# Tuning a minibinder against a bacterial DUF2442 protein

The surface covered by this binder ran from a loop carrying serines and a tyrosine, across an acidic strand and a short helix, to the target's C-terminal tail, with the N-terminus at its rim. The target was a bacterial DUF2442 domain-containing protein (possibly a single domain of it), and the binder was a helical 63-residue miniprotein.

Target sequence: MKKVHKIGNLSFTEKELIIIVDNKEYTFNLSTISDKLAHATEAERYKYNISPSGYGIHWPLLDEDLSIDGLLGIKHFPIKIKNAVAT

Starting binder: SEEEFDKLVNEFNEVKDSKDKKELGKIILENVLALFDGNIVFKSSKLFKRVESLIDKILKVIQ

Modelled complex:
């Protein structure tokens, strides 16, 4: 079914998050994206829940939530919904 | 903001049972995603869970 993103494997180096999103590998510097993850233990980093839609990731031991669109810099353009249309 | 998010929740609840639900649901999804542009980290796990839940509900309607 439709998802916002397909999230694949997550892994960490000492200073980086490595993540597969939509079959493409990305690497992010942890101190740039999240001080909580940057200073976390390995056990804290690997305890996470991926949203069913792939929208984001929650770290329960850190109380940190990341959006995938925010990580990737993906922008969306709002569309007005009108209840009535003047012709 | 949470106020803008609440408006999107209300809009979805108004359209989810209509015959236009797929078209309007796609628009609402785009607006939900746009509302949090530039946010890598959410300030609140409660808000994150609400956003996650709404996205799941919209995706079920638009498929």

All structures and effects here were computed, not measured in the lab. Each variant was made from the parent, meaning the best design up to that point, and every mutation was in the binder.

## 1. A34Q, D37H and V51F

Together, A34Q, D37H and V51F were predicted to weaken binding. Binder Gln34 in helix 2 still touched target His76 and Pro78, and Phe51 in helix 3 still touched target Tyr55. In the loop between those helices, His37 lost the hydrogen bond that Asp37 had made to the backbone of target His76. That may have outweighed some new packing by binder Ile40 and Phe42, although no mutation was tested alone. The parent stayed.

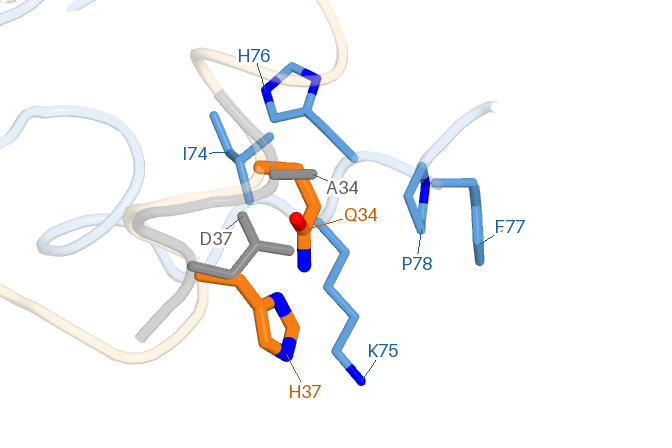
A34Q and D37H near target Lys75, His76 and Pro78, with old side chains in gray, new ones in orange and target residues in blue. These views use one predicted model apiece and draw its polar contacts as dashes; a bond that most other predictions lack is treated as absent in the text.

## 2. F48G

Given F48G, the binder was expected to bind far worse, and the variant was dropped. Phe48 in helix 3 had rested against target Tyr55, Gly56 and Asp65, whereas the glycine variant could not be placed reliably. Glycine probably both emptied that space and loosened the helix.

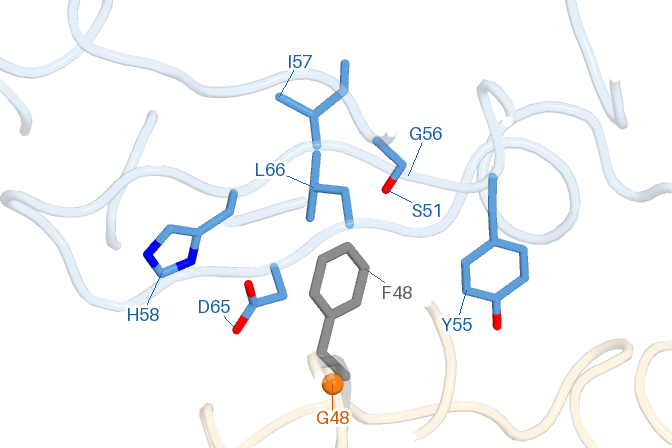
F48G laid onto the parent's pose, beside target Tyr55, Gly56 and Asp65.

## 3. L33F

Carrying L33F, the binder was predicted to bind about as before. The ring touched target Val4, Tyr55 and His76, just as the helix 2 leucine had. The site apparently had room for a somewhat larger hydrophobic group without rewarding it, so Leu33 remained.

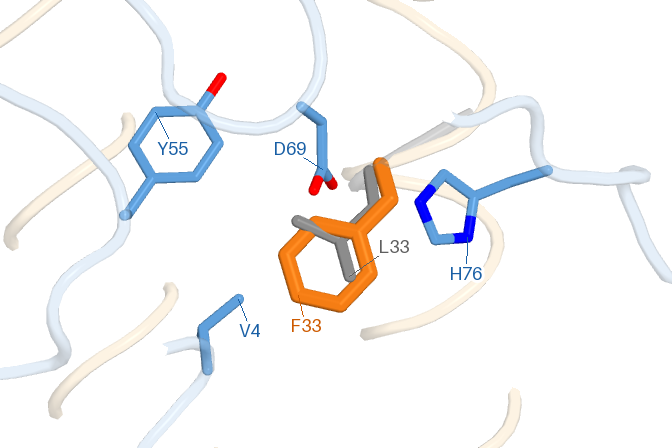
L33F among target Val4, Tyr55 and His76.

## 4. K26E and V41I

The sequence containing K26E and V41I bound with essentially unchanged predicted tightness. Lys26 in helix 2 had sat near the like-charged target Lys2, but Glu26 found no lasting partner. In the binder's loop, Ile41 kept valine's contacts with target Glu64 and Leu66 and also reached target Ser34. Neither mutation was kept.

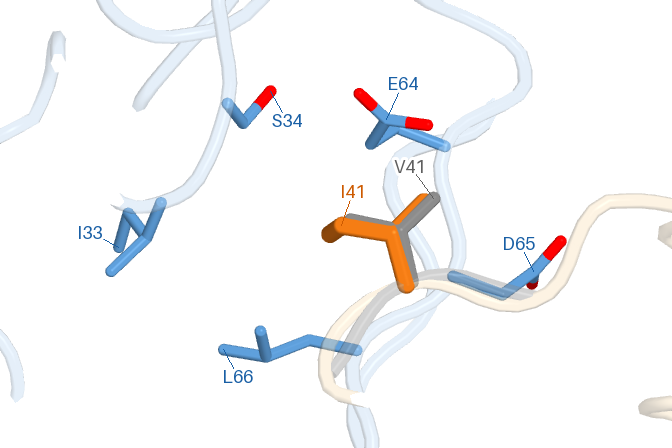
V41I near target Ser34, Glu64 and Leu66.

## 5. I40A, E52Q and L59K

With I40A, E52Q and L59K in place, modeled binding was far worse than the parent's, and no trustworthy complex emerged. In the binder's loop, Ile40 had leaned on target Gly70 and Leu71 while pairing its backbone with target Ser67. On helix 3, Glu52 had hydrogen-bonded to target Ser51, and Leu59 had touched target Lys2 and Ser53. Lost packing, an altered hydrogen bond or repulsion between lysines could each have contributed. All three were discarded.

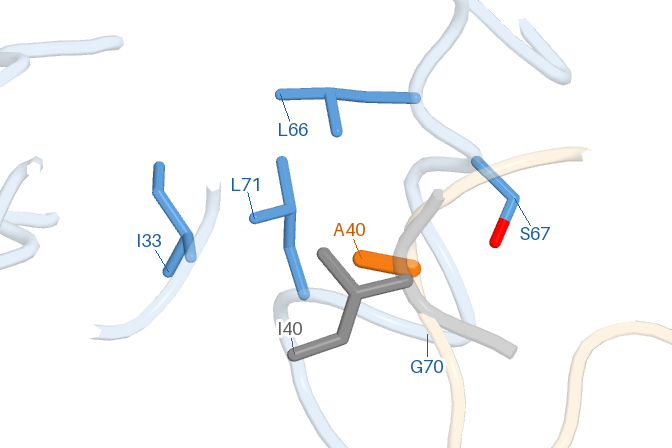
I40A near target Ser67, Gly70 and Leu71.

## 6. V41T and E52D

Modeling suggested that, with V41T and E52D, the binder gained affinity. Thr41 touched target Glu64 and Leu66 as valine had. The shorter Asp52 gave up contact with target Pro52, kept the hydrogen bond to target Ser51 and added bonds to the side chain and backbone of target Ser53. Binder Phe48 and Ile55 also gained packing against those serines. A better-placed carboxylate seemed the likeliest explanation, though it was not isolated. This variant became the parent.

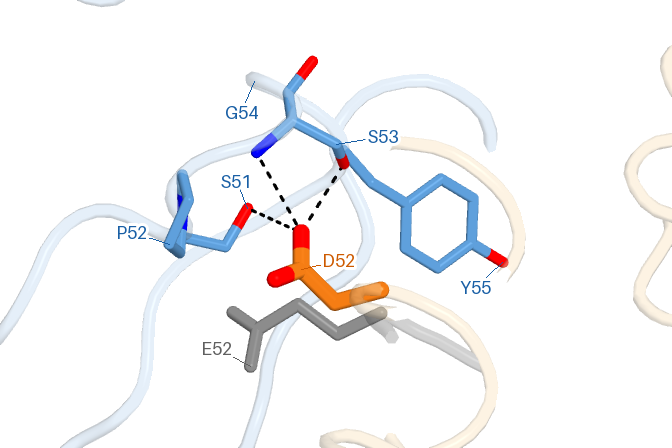
E52D beside target Ser51, Pro52 and Ser53.

## 7. E11Q, D37S and D56S

E11Q, D37S and D56S improved predicted binding, and all were carried forward. Binder Ser37 kept the bond to the backbone of target His76 but left target Lys75. Position 11 in helix 1 only grazed target Ile81 before and after, and Ser56 in helix 3 touched target Ser53 more lightly than aspartate had. The contacts did not explain the gain, though shedding three negative charges may have suited a partly acidic surface.

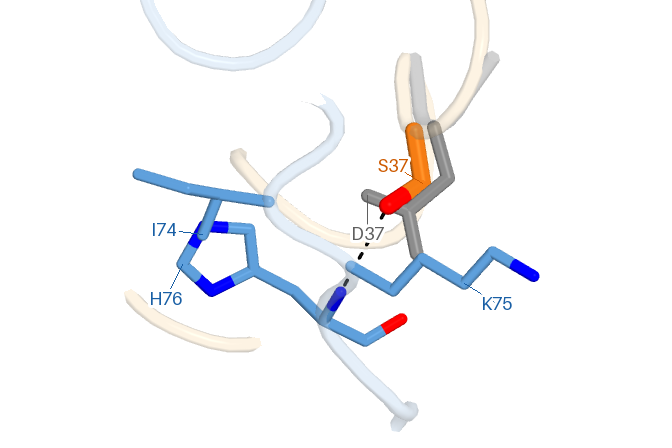
D37S beside target Ile74, Lys75 and His76.

## 8. I28V

If given I28V, the binder was expected to bind much the same. Ile28 in helix 2 only brushed target Ile81 in this parent, so valine's lack of a stable contact presumably cost little. The parent was retained.

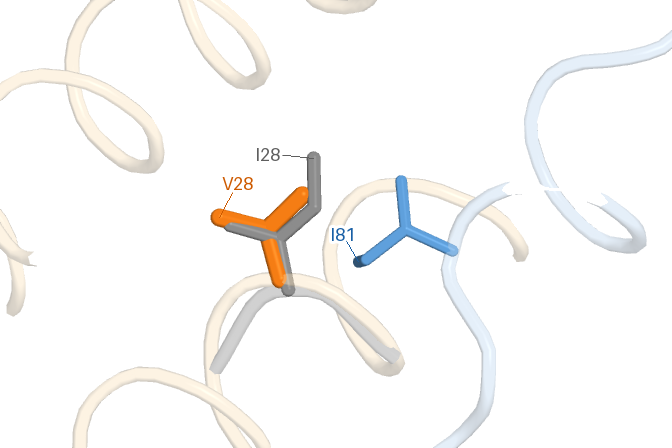
I28V near target Ile81.

## 9. L33W and A34L

Bearing L33W and A34L, the binder was predicted to bind far less readily, with no dependable placement on the target. Leu33 had fitted against target Tyr55 and His76, and Ala34 against target His76, Phe77 and Pro78. Enlarging both neighbors may have crowded the target's tail off helix 2. The pair was rejected.

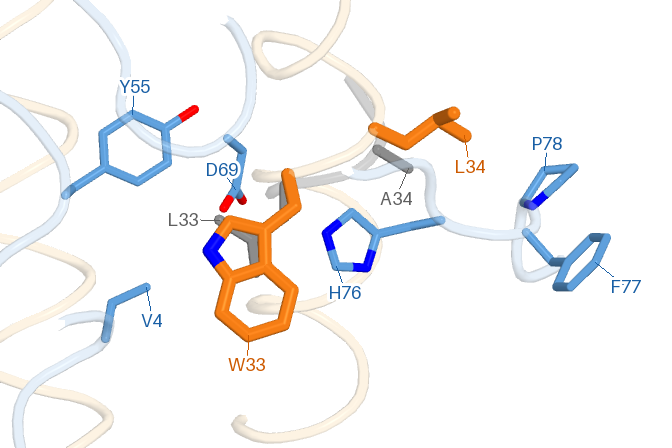
L33W and A34L near target Tyr55, His76, Phe77 and Pro78.

## 10. L24A, S37P and N39F

The sequence containing L24A, S37P and N39F was computed to bind far more loosely and was set aside. Ala24 in helix 2 lost leucine's contact with target Val85. In the loop, Pro37, which has neither a hydroxyl nor an amide hydrogen, lost the bond to the backbone of target His76, while Phe39 preserved its backbone bond to target Ser67. Proline may also have strained the loop, but the blame could not be divided.

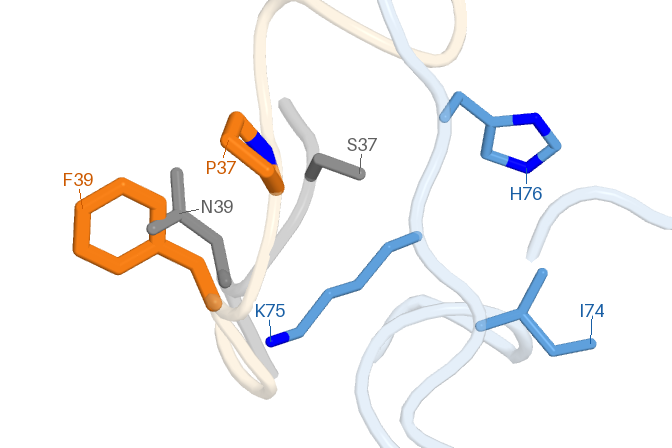
S37P and N39F, shown with target Ile74, Lys75 and His76.

## 11. L24K, L33I and I55E

With L24K, L33I and I55E in place, predicted engagement was far worse than for the parent, which stayed. No reliable complex was obtained. Binder Leu24 had touched target Val85, while Leu33 and Ile55 had met target Tyr55 from helices 2 and 3. Putting charges at two hydrophobic contacts was a plausible cause, as was the changed branching at position 33.

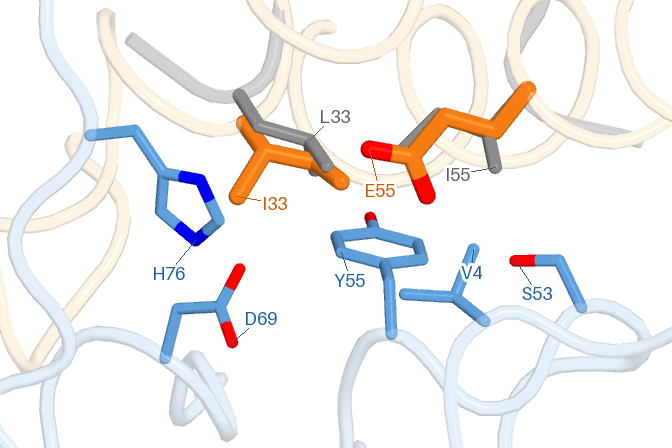
I55E and L33I around target Ser53, Tyr55 and His76.

## 12. L33Q

Modeling suggested that L33Q cost the binder affinity, so it was not adopted. Gln33 still touched target His76 but no longer target Tyr55, and binder Ser37 lost its bond to the His76 backbone. Since phenylalanine had been tolerated, the trouble probably lay in bringing a polar amide to a site that preferred hydrophobic packing.

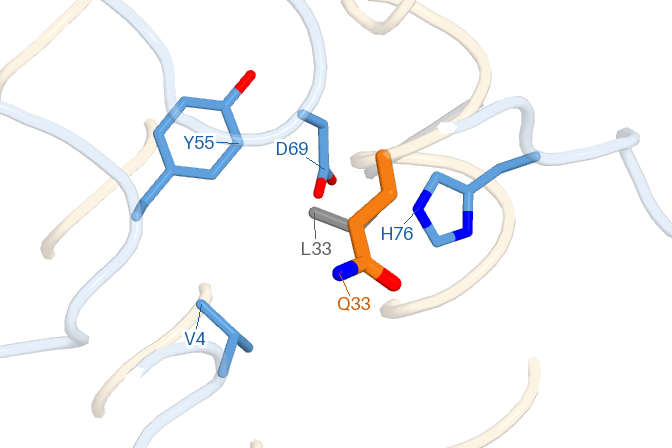
L33Q among target Val4, Tyr55 and His76.

## 13. N39Y and D52Q

N39Y and D52Q greatly weakened predicted binding, leaving the parent unchanged. Binder Tyr39 lost the backbone bond to target Ser67. Gln52 lay against target Ser51 and Pro52 but made none of aspartate's hydrogen bonds, and binder Phe48 and Ile55 lost their packing on target Ser51 and Ser53. The longer, neutral side chain appeared to fit that loop poorly, though tyrosine may have contributed too.

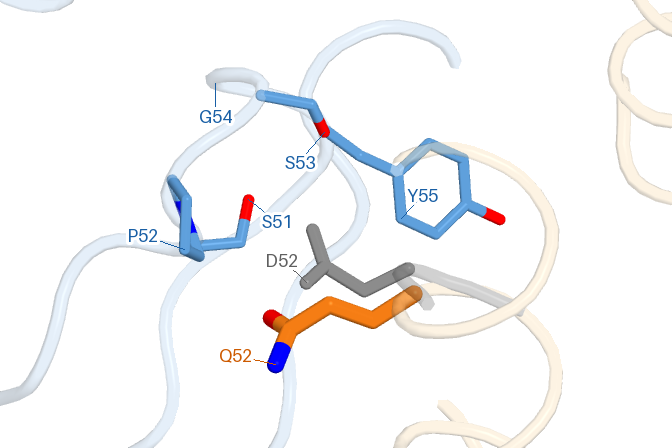
D52Q beside target Ser51, Pro52 and Ser53.

## 14. N39I

Given N39I alone, the binder was expected to bind better, and it became the new parent. Yet Ile39 only skimmed target Ser67 and Gly70, the backbone bond to Ser67 disappeared, and binder Ile40 lost target Leu71. The contacts offered no reason for the gain; perhaps the branched side chain favored a useful loop shape. The result also suggested that losing this bond was not what sank variant 13.

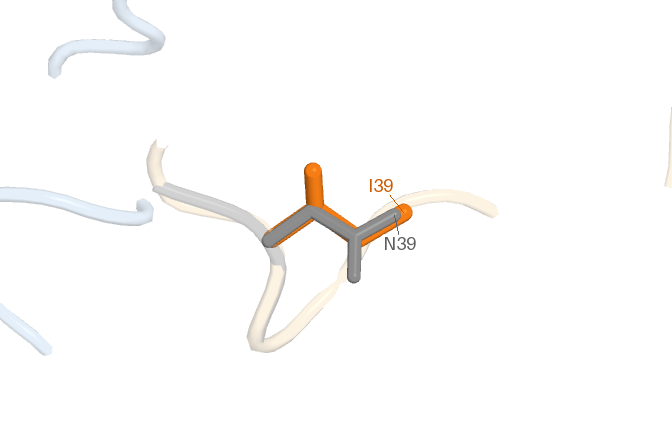
N39I, with no target residue close enough to draw.

## 15. Q11E and T41I

Carrying Q11E and T41I, the binder was predicted to bind about as readily as before. Gln11 rested on target Ile81 in this parent, whereas Glu11 hardly reached it. Binder Ile41 again added target Ser34 without evident benefit, echoing variant 4. Neither mutation went forward.

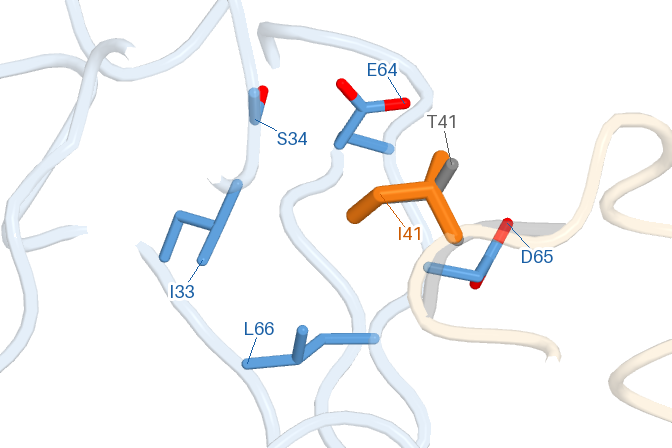
T41I near target Ser34, Glu64 and Leu66.

## 16. E30G, S45N and D52G

The sequence containing E30G, S45N and D52G bound more loosely in the model and was not kept. Gly30 in helix 2 lost glutamate's hydrogen bond to target His76 and its contact with target Ile79. Asn45 in helix 3 kept a bond to target Asp65 but traded target Asp63 for His58. Gly52 let go of the target's serine loop, and binder Ser56 lost a bond it made in this parent to the backbone of target Ser53. The glycines were the likelier culprits, since they removed contacts and tend to destabilize helices.

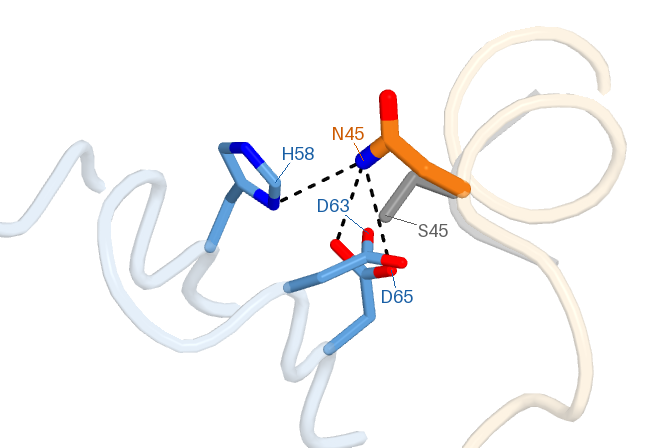
S45N beside target His58, Asp63 and Asp65.

## The resulting design and what the target wants

The best design was variant 14, which carried E11Q, D37S, N39I, V41T, E52D and D56S. It had a confidently modeled interface and was predicted to bind far better than the starting binder.

Final binder: SEEEFDKLVNQFNEVKDSKDKKELGKIILENVLALFSGIITFKSSKLFKRVDSLISKILKVIQ

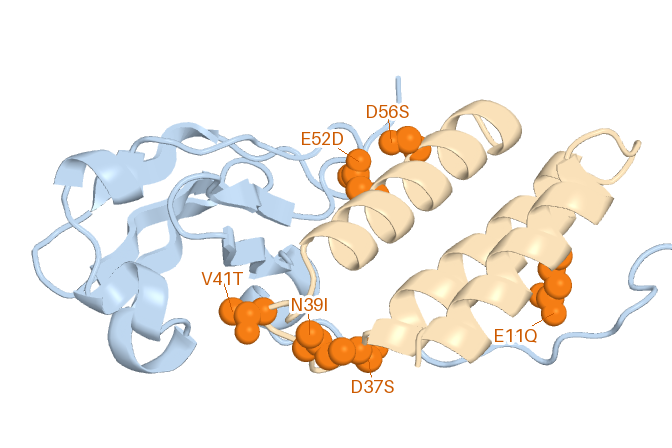
The final complex, with the target in pale blue, the binder in pale orange and side chains that differ from the start as orange spheres.

The predictions favored a hydrophobic cluster around target Tyr55, made of binder Leu33, Phe42, Phe48, Val51 and Ile55. Single mutations supported keeping the ring at 48 and either leucine or phenylalanine at 33. Beside that cluster, the backbones of binder Ile40 and Phe42 paired with target Ser67 and Asp65, and binder Ser45 bonded to target Asp63 and Asp65. In the binder's loop, isoleucine was preferred to asparagine at 39, while 41 appeared to accept valine, threonine or isoleucine.

On evidence from combined mutations, the predictions also favored short polar side chains facing the target's loops: Asp52 for target Ser51 and Ser53, and Ser37 for the backbone of target His76. Binder Glu30, Asn31 and a small Ala34 lined the target's tail. The models disfavored glycine at helical contacts, glutamine at 33, and combinations that enlarged both 33 and 34, trimmed Ile40, or put proline at 37, glutamine at 52 or glutamate at 55.